Substitutions in a minibinder against an AdoMet activation domain-containing protein

Our target was an AdoMet activation domain-containing protein.

Target sequence: MRQPDIEIYLKDEDVDHKAIAQWLGKALGFCSDWKQKGQTWKCTAGTVAVTWLPRAVGKWNSLHLDSDQTPWEDDIACARAAFKALNVEVRCAPGTWVEEESDETADRWIRVSADGEEEITWRTA

Starting binder sequence: SRRRIEALKAELKPLLKELFKHFTWHEQRALLKAYLAASKGREQRKEFLRQLEKIVAKVAERLKGPDREANREVLAIGERAEKIAERLAAQ

Here is the predicted structure of the unmutated complex.
């Protein structure tokens, strides 16, 4: 089942809403002007509602794409594309909902970087 | 008792699913980790309450300006969940 939305996390350095708009404009279609709403930035890229939350987790910015109309089947596919386009480390969930897993697996994330893709522990504390 | 703990966790589950609609996925996983650990002992149940309060407050503050309806929903569902979490922490 295709995910209804996508969320990835990008390392803070040299990535801002302007760089995101350039990438998504090529990948999804023309980006509307950004609107800052409190801590978040919102736009539409093609038909896709986009939310950029700077420093959502420490130095990690979150990007949420609220549509199943992206070229990516899941978060990992999107993370790969973001790394290729922006050359920054990207983190994402390892796939489907993990509620049935133990508390030990809830910290497991995927890192996409120059070193490839690997499972990491991303602490929530 | 273990039966009571699992009953309280079952009451929480649908409220957490509603809250998760407003969370980043990192926030969801943080709270899910604490929720799953709550069966292990009283300290873990107290930690779940602390995490729930912390994350609800963070999300509510994020929504306060841009989305008043979502902000009110998070606070209302958060309050219901926190009351159950207080009972859970007392076990």
């Amino acid at each position: 089942m295709r995910q209804p939305d996508i969320e990835i996390y990008l390392k803070d350095e040299d990535v801002d809403h302007k760089a995101i708009a350039q990438w998504l404009g090529k990948a999804l279609g023309f980006c509307s002007d950004w609107k800052q709403k409190g801590q978040t930035w919102k736009c539409t890229a093609g038909t896709v509602a986009v939310t950029w939350l700077p420093r959502a987790v420490g130095k990690w910015n979150s990007l949420h794409l609220d549509s199943d109309q992206t070229p990516w089947e899941d978060d990992i596919a999107c993370a790969r594309a973001a790394f290729k386009a922006l050359n920054v480390e990207v983190r994402c969930a390892p796939g489907t909902w993990v509620e049935e897993e133990s508390d030990e697996t809830a910290d497991r994330w995927i890192r996409v970087s120059a070193d490839g893709e690997e499972e990491i522990t991303w602490r929530t504390a | 008792s273990r039966r009571r703990i699992e009953a309280l966790k079952a009451e929480l589950k649908p409220l957490l699913k509603e809250l998760f609609k407003h969370f980043t996925w990192h926030e969801q996983r943080a709270l899910l980790k604490a929720y799953l650990a709550a069966s292990k002992g009283r300290e873990q149940r107290k930690e779940f309450l602390r995490q729930l309060e912390k994350i609800v407050a963070k999300v509510a503050e994020r929504l306060k300006g841009p989305d008043r309806e979502a902000n009110r929903e998070v606070l209302a569902i958060g309050e219901r969940a926190e009351k159950i979490a207080e009972r859970l922490a007392a076990q």

Every structure and binding outcome here was predicted by computation, and none was measured in an experiment.

Had Lys33Arg been made in the binder's second helix, predicted binding would probably have stayed about the same. The lysine lay against the target's Asp103, Ala106 and Asp107, forming a salt bridge with Asp107. Arginine preserved that bridge, although it also brought its positive charge close to the target's Arg123. The parent sequence, meaning the best design so far and the basis of each new variant, remained the starting one.

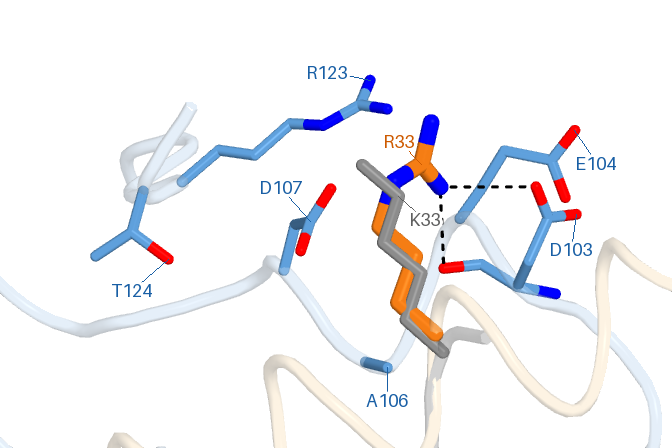
Lys33Arg, with the old side chain in gray, the new one in orange, and target residues including Asp103, Asp107 and Arg123 in blue. Here and below, any dashes link polar atoms that lie close in one sampled model; the discussion ignores those that don't recur across predictions.

Arg62Tyr, in the third helix, appeared highly detrimental to predicted binding. The arginine had rested against the target's Thr40 and Leu53, whereas the tyrosine variant could not be placed reliably on the target. Perhaps a rigid aromatic ring could not fit where a long, flexible side chain had.

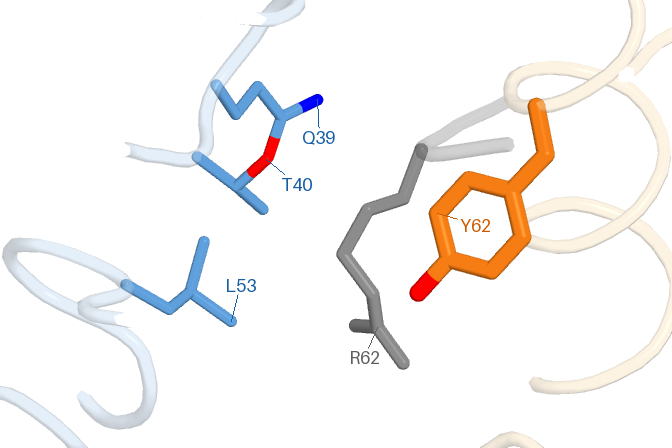
Arg62Tyr laid onto the parent's pose, beside target residues Gln39, Thr40 and Leu53.

With Thr24Val, the modelled interface was likely far worse than that of the parent sequence. This threonine, in the loop before the second helix, only grazed the target's Glu7, Tyr9, Leu53 and Ser62, yet replacing it left the binder's position uncertain. Valine is similar in size but has a methyl in place of the hydroxyl, so we can suspect that the hydroxyl mattered.

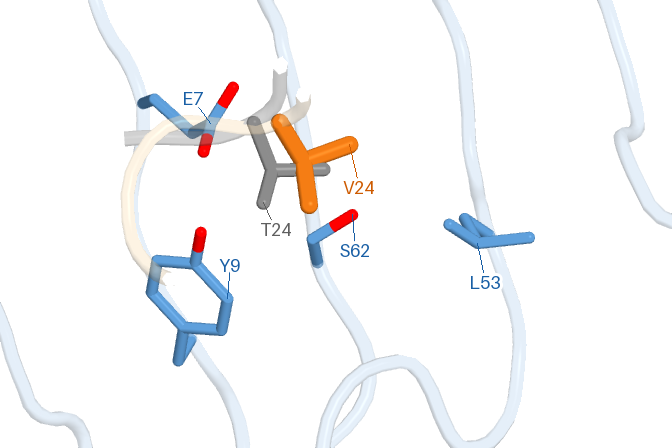
Thr24Val with target residues Glu7, Tyr9, Leu53 and Ser62.

Making Ala37Lys in the second helix would probably have left predicted binding unchanged. Alanine and lysine both leaned on the target's Asp103. You might expect a positive charge to help beside an aspartate, but no salt bridge appeared, and the substitution was not kept.

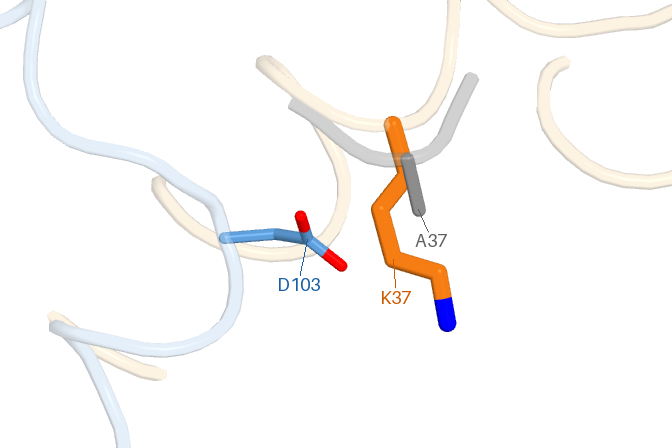
Ala37Lys beside the target's Asp103.

Leu36Asn, one position earlier, seemed inconsequential for computed binding. Leucine sat against the target's Ser102 and Asp103, which asparagine only brushed, and the binder's Arg29 lost its hydrogen bond to the backbone of target Ala106. This polar stretch of loop apparently had little need for a hydrophobic partner.

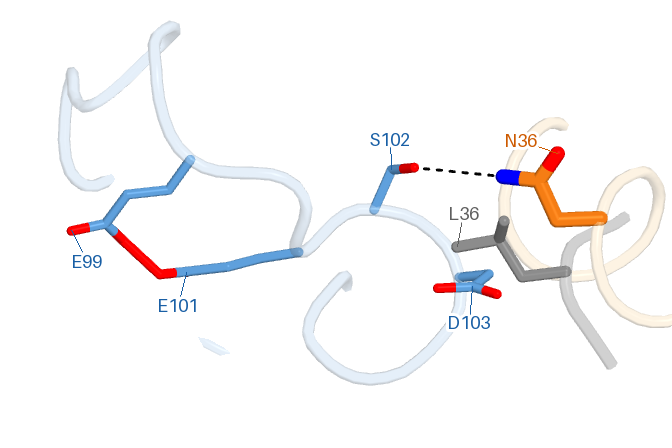
Leu36Asn with target residues Glu99, Glu101, Ser102 and Asp103.

For Lys33Phe, the predicted interface was likely much poorer than the parent's. No dependable bound arrangement emerged. Phenylalanine could not supply the lysine's salt bridge to the target's Asp107, and a bulky nonpolar ring was presumably a poor match for that acidic loop.

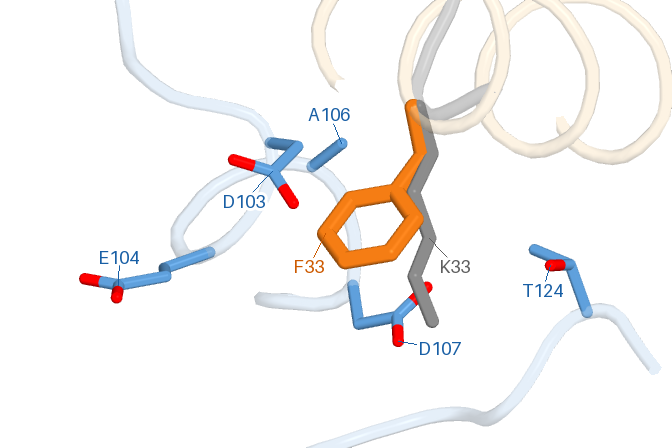
Lys33Phe laid onto the parent's pose, near target residues Asp103, Ala106 and Asp107.

Had Arg29Val been made in the second helix, binding would have been severely compromised, according to the prediction. Arginine lay against the target's Trp109 and donated a hydrogen bond to the backbone of Ala106. Valine touched the target's Trp97, Ala106 and Thr124, but its side chain could offer no such bond. The binder's Trp25 also traded contacts with target Asp5, Ile6 and Asp75 for Ala93 and Trp109, suggesting that arginine's reach helped seat this end of the helix.

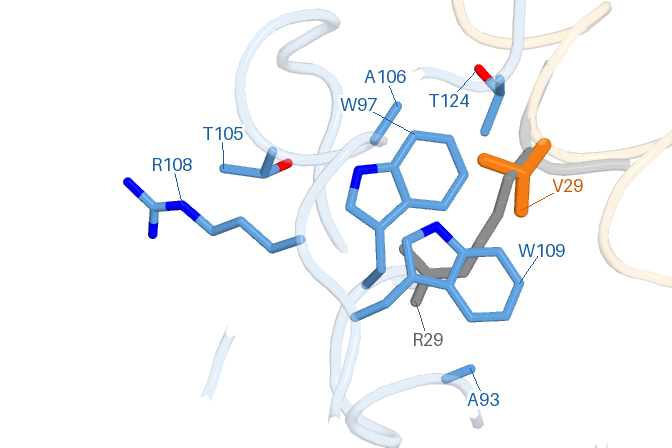
Arg29Val among target residues Trp97, Ala106, Trp109 and Thr124.

Lys33Leu looked very damaging to modelled binding. As with phenylalanine, the binder found no convincing position on the target. Since arginine was tolerated and both hydrophobic replacements fared badly, the likely requirement was a positive charge able to reach the target's Asp107.

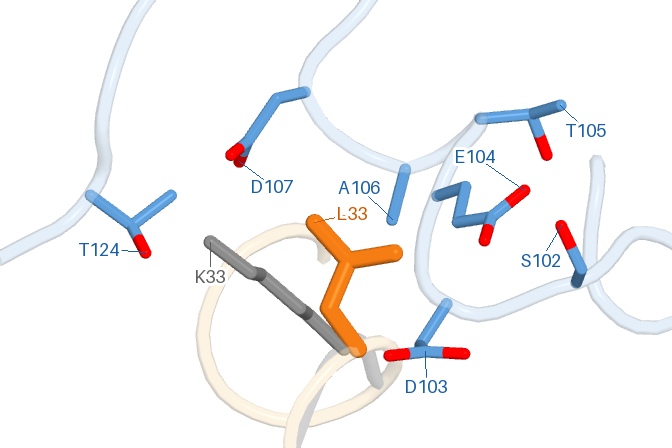
Lys33Leu laid onto the parent's pose, with target residues including Asp103, Ala106 and Asp107.

With Trp25Lys, at the start of the second helix, the computed interface was likely better than that of the parent sequence. Tryptophan had covered the target's Asp5, Ile6, Glu7 and Asp75. Lysine stayed against Glu7, kept the backbone hydrogen bonds to target Glu7 and Tyr9, and added a salt bridge to Asp75. Next door, the binder's Thr24 gained a hydrogen bond to Tyr9. This acidic patch seemed to prefer a complementary charge to a large ring, and the variant became the new parent.

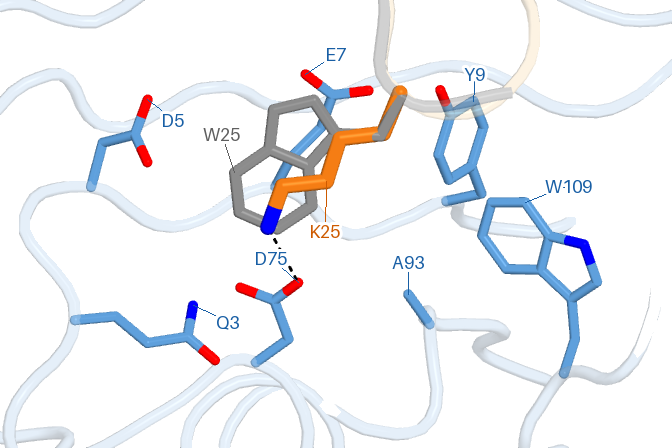
Trp25Lys with target residues including Asp5, Glu7, Tyr9 and Asp75.

Introducing His26Asp at the next position would probably have weakened predicted binding. Histidine nestled among the target's Tyr9, Val57, Trp109, Trp122 and Thr124, with a backbone hydrogen bond to Tyr9. Aspartate made no lasting contact, and the binder adopted a different pose. A small, charged carboxylate was plausibly a poor replacement for a ring in such aromatic surroundings.

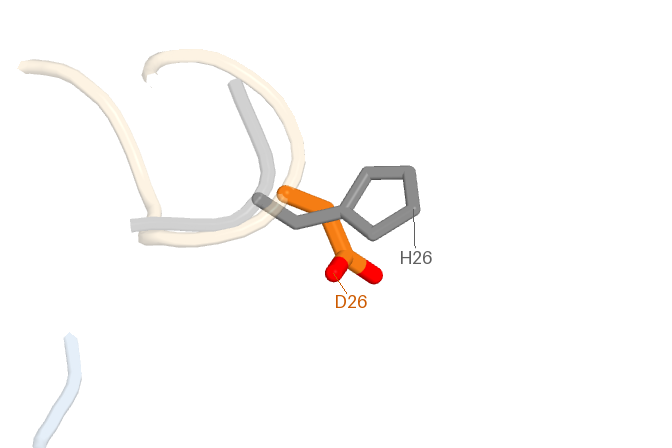
His26Asp, with the parent binder laid onto the variant's pose.

Ala37Asn appeared detrimental to computed binding. Asparagine still met the target's Asp103, as alanine had. Farther away, the binder's Lys25 lost its backbone hydrogen bond to target Tyr9, and its Arg62 lost a contact that the current parent made with target Gln39. Lysine had been tolerated here, so size alone was an unlikely cause, although asparagine's weaker preference for helices may have contributed.

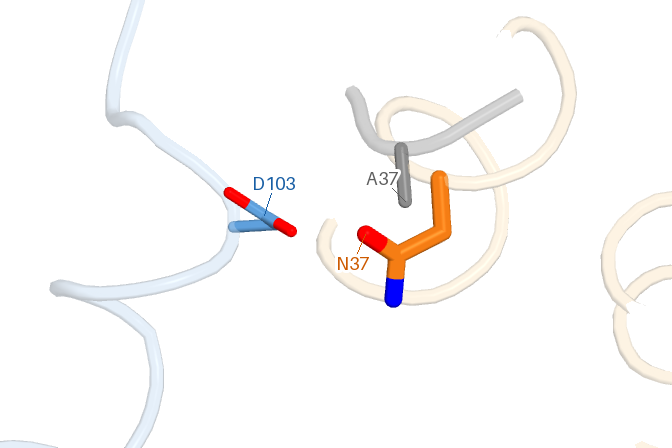
Ala37Asn next to the target's Asp103.

The interface predicted for Arg62Pro was likely far inferior to the parent's. Arginine's contacts with target Gln39, Thr40 and Leu53 disappeared. Along the same helix, the binder's Lys58 lost its hydrogen bond to the backbone of target Ala56, and the binder's Pro66 came away from target Lys37. A new contact between binder Phe20 and target Trp97 did not compensate. Proline may have distorted the helix, though the tyrosine result suggested that losing arginine was costly in itself.

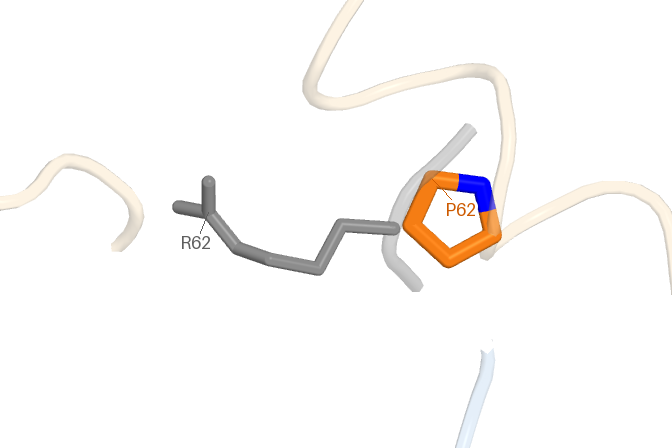
Arg62Pro, with the parent binder superimposed on the variant's pose.

Had Glu61Leu been made in the third helix, modelled binding would probably have been unaffected. Glutamate only skimmed the target's Gln39, and leucine had no consistent partner, so there was apparently little to lose. The parent kept its glutamate.

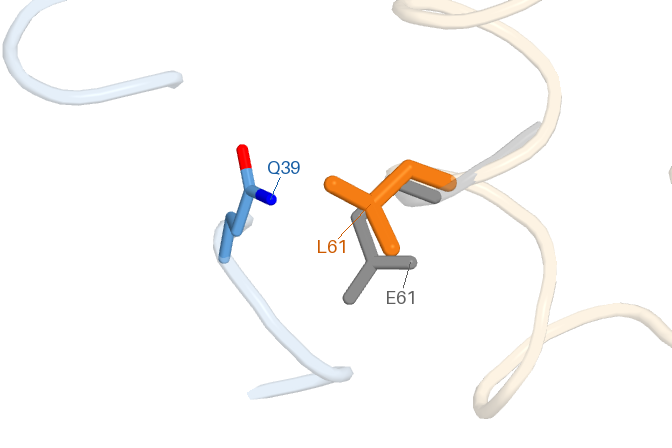
Glu61Leu with the target's Gln39.

Glu61His seemed harmful to predicted binding. Histidine, like glutamate, made only glancing contact with the target's Gln39. The binder's Arg62 lost its own contact with Gln39, while its Lys40 gained a salt bridge to target Glu104. These mixed changes did not clearly explain why histidine fared worse than leucine.

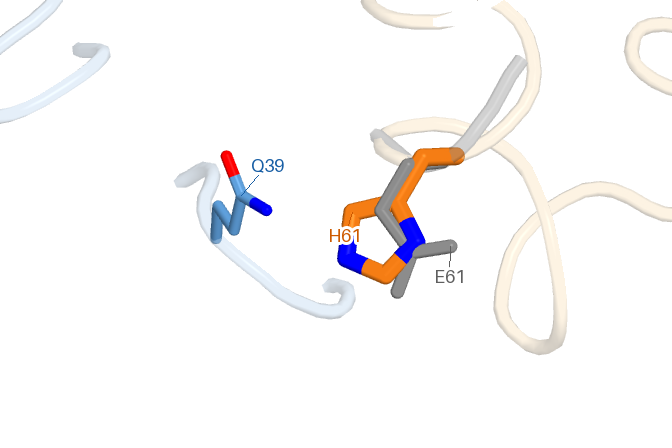
Glu61His with the target's Gln39.

With Gln51Gly, earlier in the third helix, the computed interface was likely worse than that of the parent sequence. Glutamine's faint contact with target Ala125 vanished, as did the contacts of binder Ala37 with target Asp103 and binder Arg62 with target Gln39. Glycine tends to destabilize helices, which could account for effects so far from the substitution.

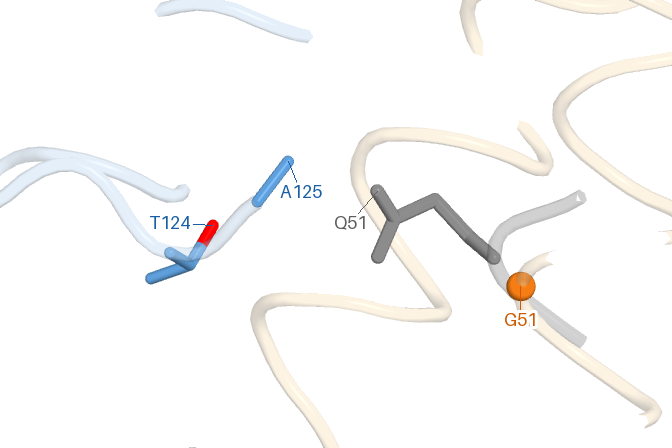
Gln51Gly with target residues Thr124 and Ala125.

Making Pro66Glu, also in the third helix, would probably have improved predicted binding. Proline had rested only on the target's Lys37. Glutamate kept that contact, reached target Thr40 and Lys42, and formed a salt bridge with Lys42. The binder's Gly65 also gained a backbone-to-backbone hydrogen bond with target Gly38. A negative charge plausibly suited these lysines, and removing proline may have let the backbone settle closer. This substitution joined Trp25Lys in the parent sequence.

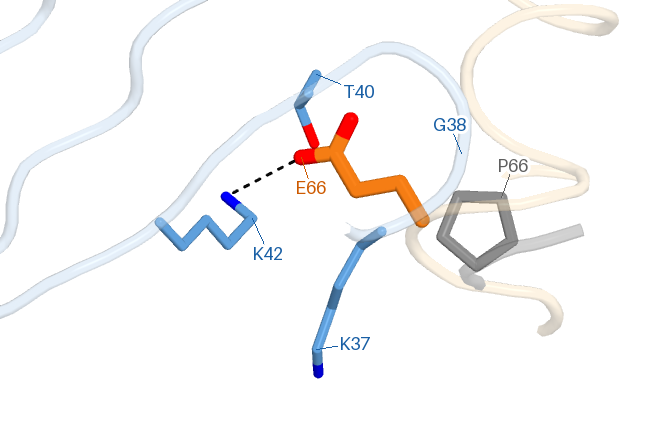
Pro66Glu with target residues Lys37, Gly38, Thr40 and Lys42.

Glu66Arg appeared strongly detrimental to modelled binding. Arginine touched the target's Lys37 and Gly38 but gave up Thr40 and the salt bridge to Lys42, and the hydrogen bond from the binder's Gly65 was lost too. Repulsion between arginine and the target's lysines was the most natural reading.

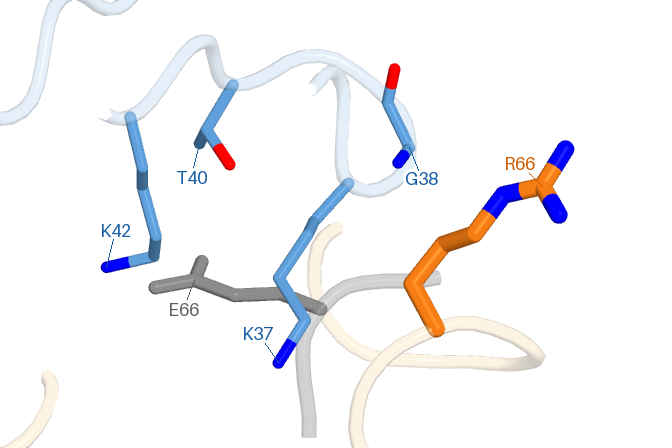
Glu66Arg beside target residues Lys37, Gly38, Thr40 and Lys42.

For Glu66Asn, the predicted interface was likely weaker than the parent's. Asparagine stayed against the target's Lys37 and hydrogen-bonded to Thr40, but could not replace the salt bridge to Lys42. Notice the order here: negative glutamate came first, neutral asparagine next and positive arginine last. That pointed to charge as an important influence, and glutamate stayed.

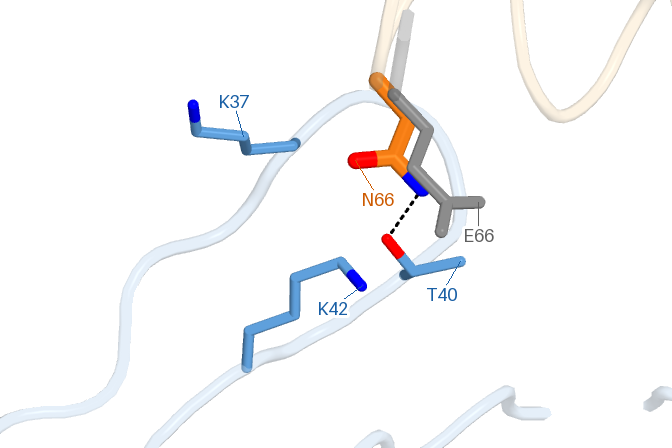
Glu66Asn with target residues Lys37, Thr40 and Lys42.

Had Lys13Glu been made in the first helix, computed binding would probably have changed little. Lysine formed a salt bridge with the target's Glu99, whereas glutamate found no stable partner. That bridge therefore seemed dispensable, a reminder that seeing a contact does not tell us what it is worth. The substitution was not carried forward.

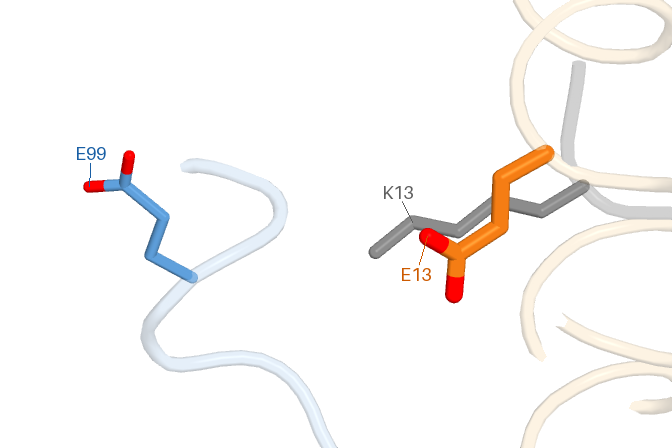
Lys13Glu with the target's Glu99.

The best design overall carried Trp25Lys and Pro66Glu. It was predicted to bind far better than the starting sequence, and its interface was modelled with confidence.

Final binder sequence: SRRRIEALKAELKPLLKELFKHFTKHEQRALLKAYLAASKGREQRKEFLRQLEKIVAKVAERLKGEDREANREVLAIGERAEKIAERLAAQ

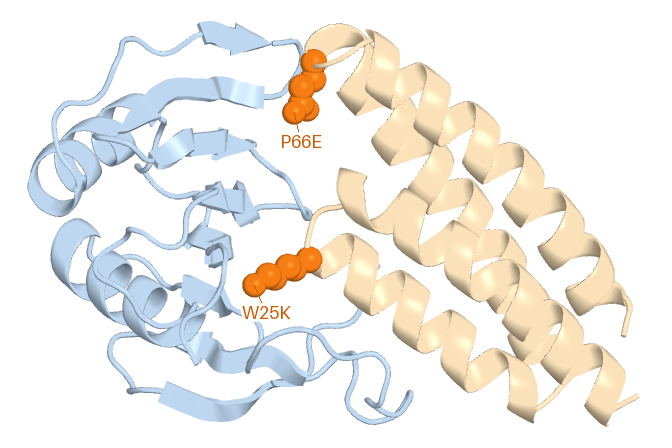
The whole final complex, with the target in pale blue, the binder in pale orange, and the binder's Lys25 and Glu66 side chains as orange spheres.

So what did this target want from a binder? Along the second helix, the predictions favored long, positively charged side chains at particular sites: lysine at 25 for the target's Glu7 and Asp75, arginine at 29 for its Trp109 and the backbone around Ala106, and lysine or arginine at 33 for its Asp107. They also favored histidine at 26, among the target's aromatic rings, and threonine at 24, beside its Tyr9. On the third helix, they favored arginine at 62 against target Gln39, Thr40 and Leu53, and a negatively charged glutamate at 66 facing target Lys37 and Lys42.

The predictions argued against hydrophobic replacements at binder positions 24, 29 and 33, aspartate at 26, glycine at 51, tyrosine or proline at 62, and neutralizing or, especially, reversing the charge at 66. Positions 13 and 36 tolerated the substitutions tried, while 37 accepted lysine but not asparagine, and 61 accepted leucine but not histidine. Above all, the predictions favored matching charge patch by patch, with a positive side chain near the target's Asp75 and a negative one near its Lys42.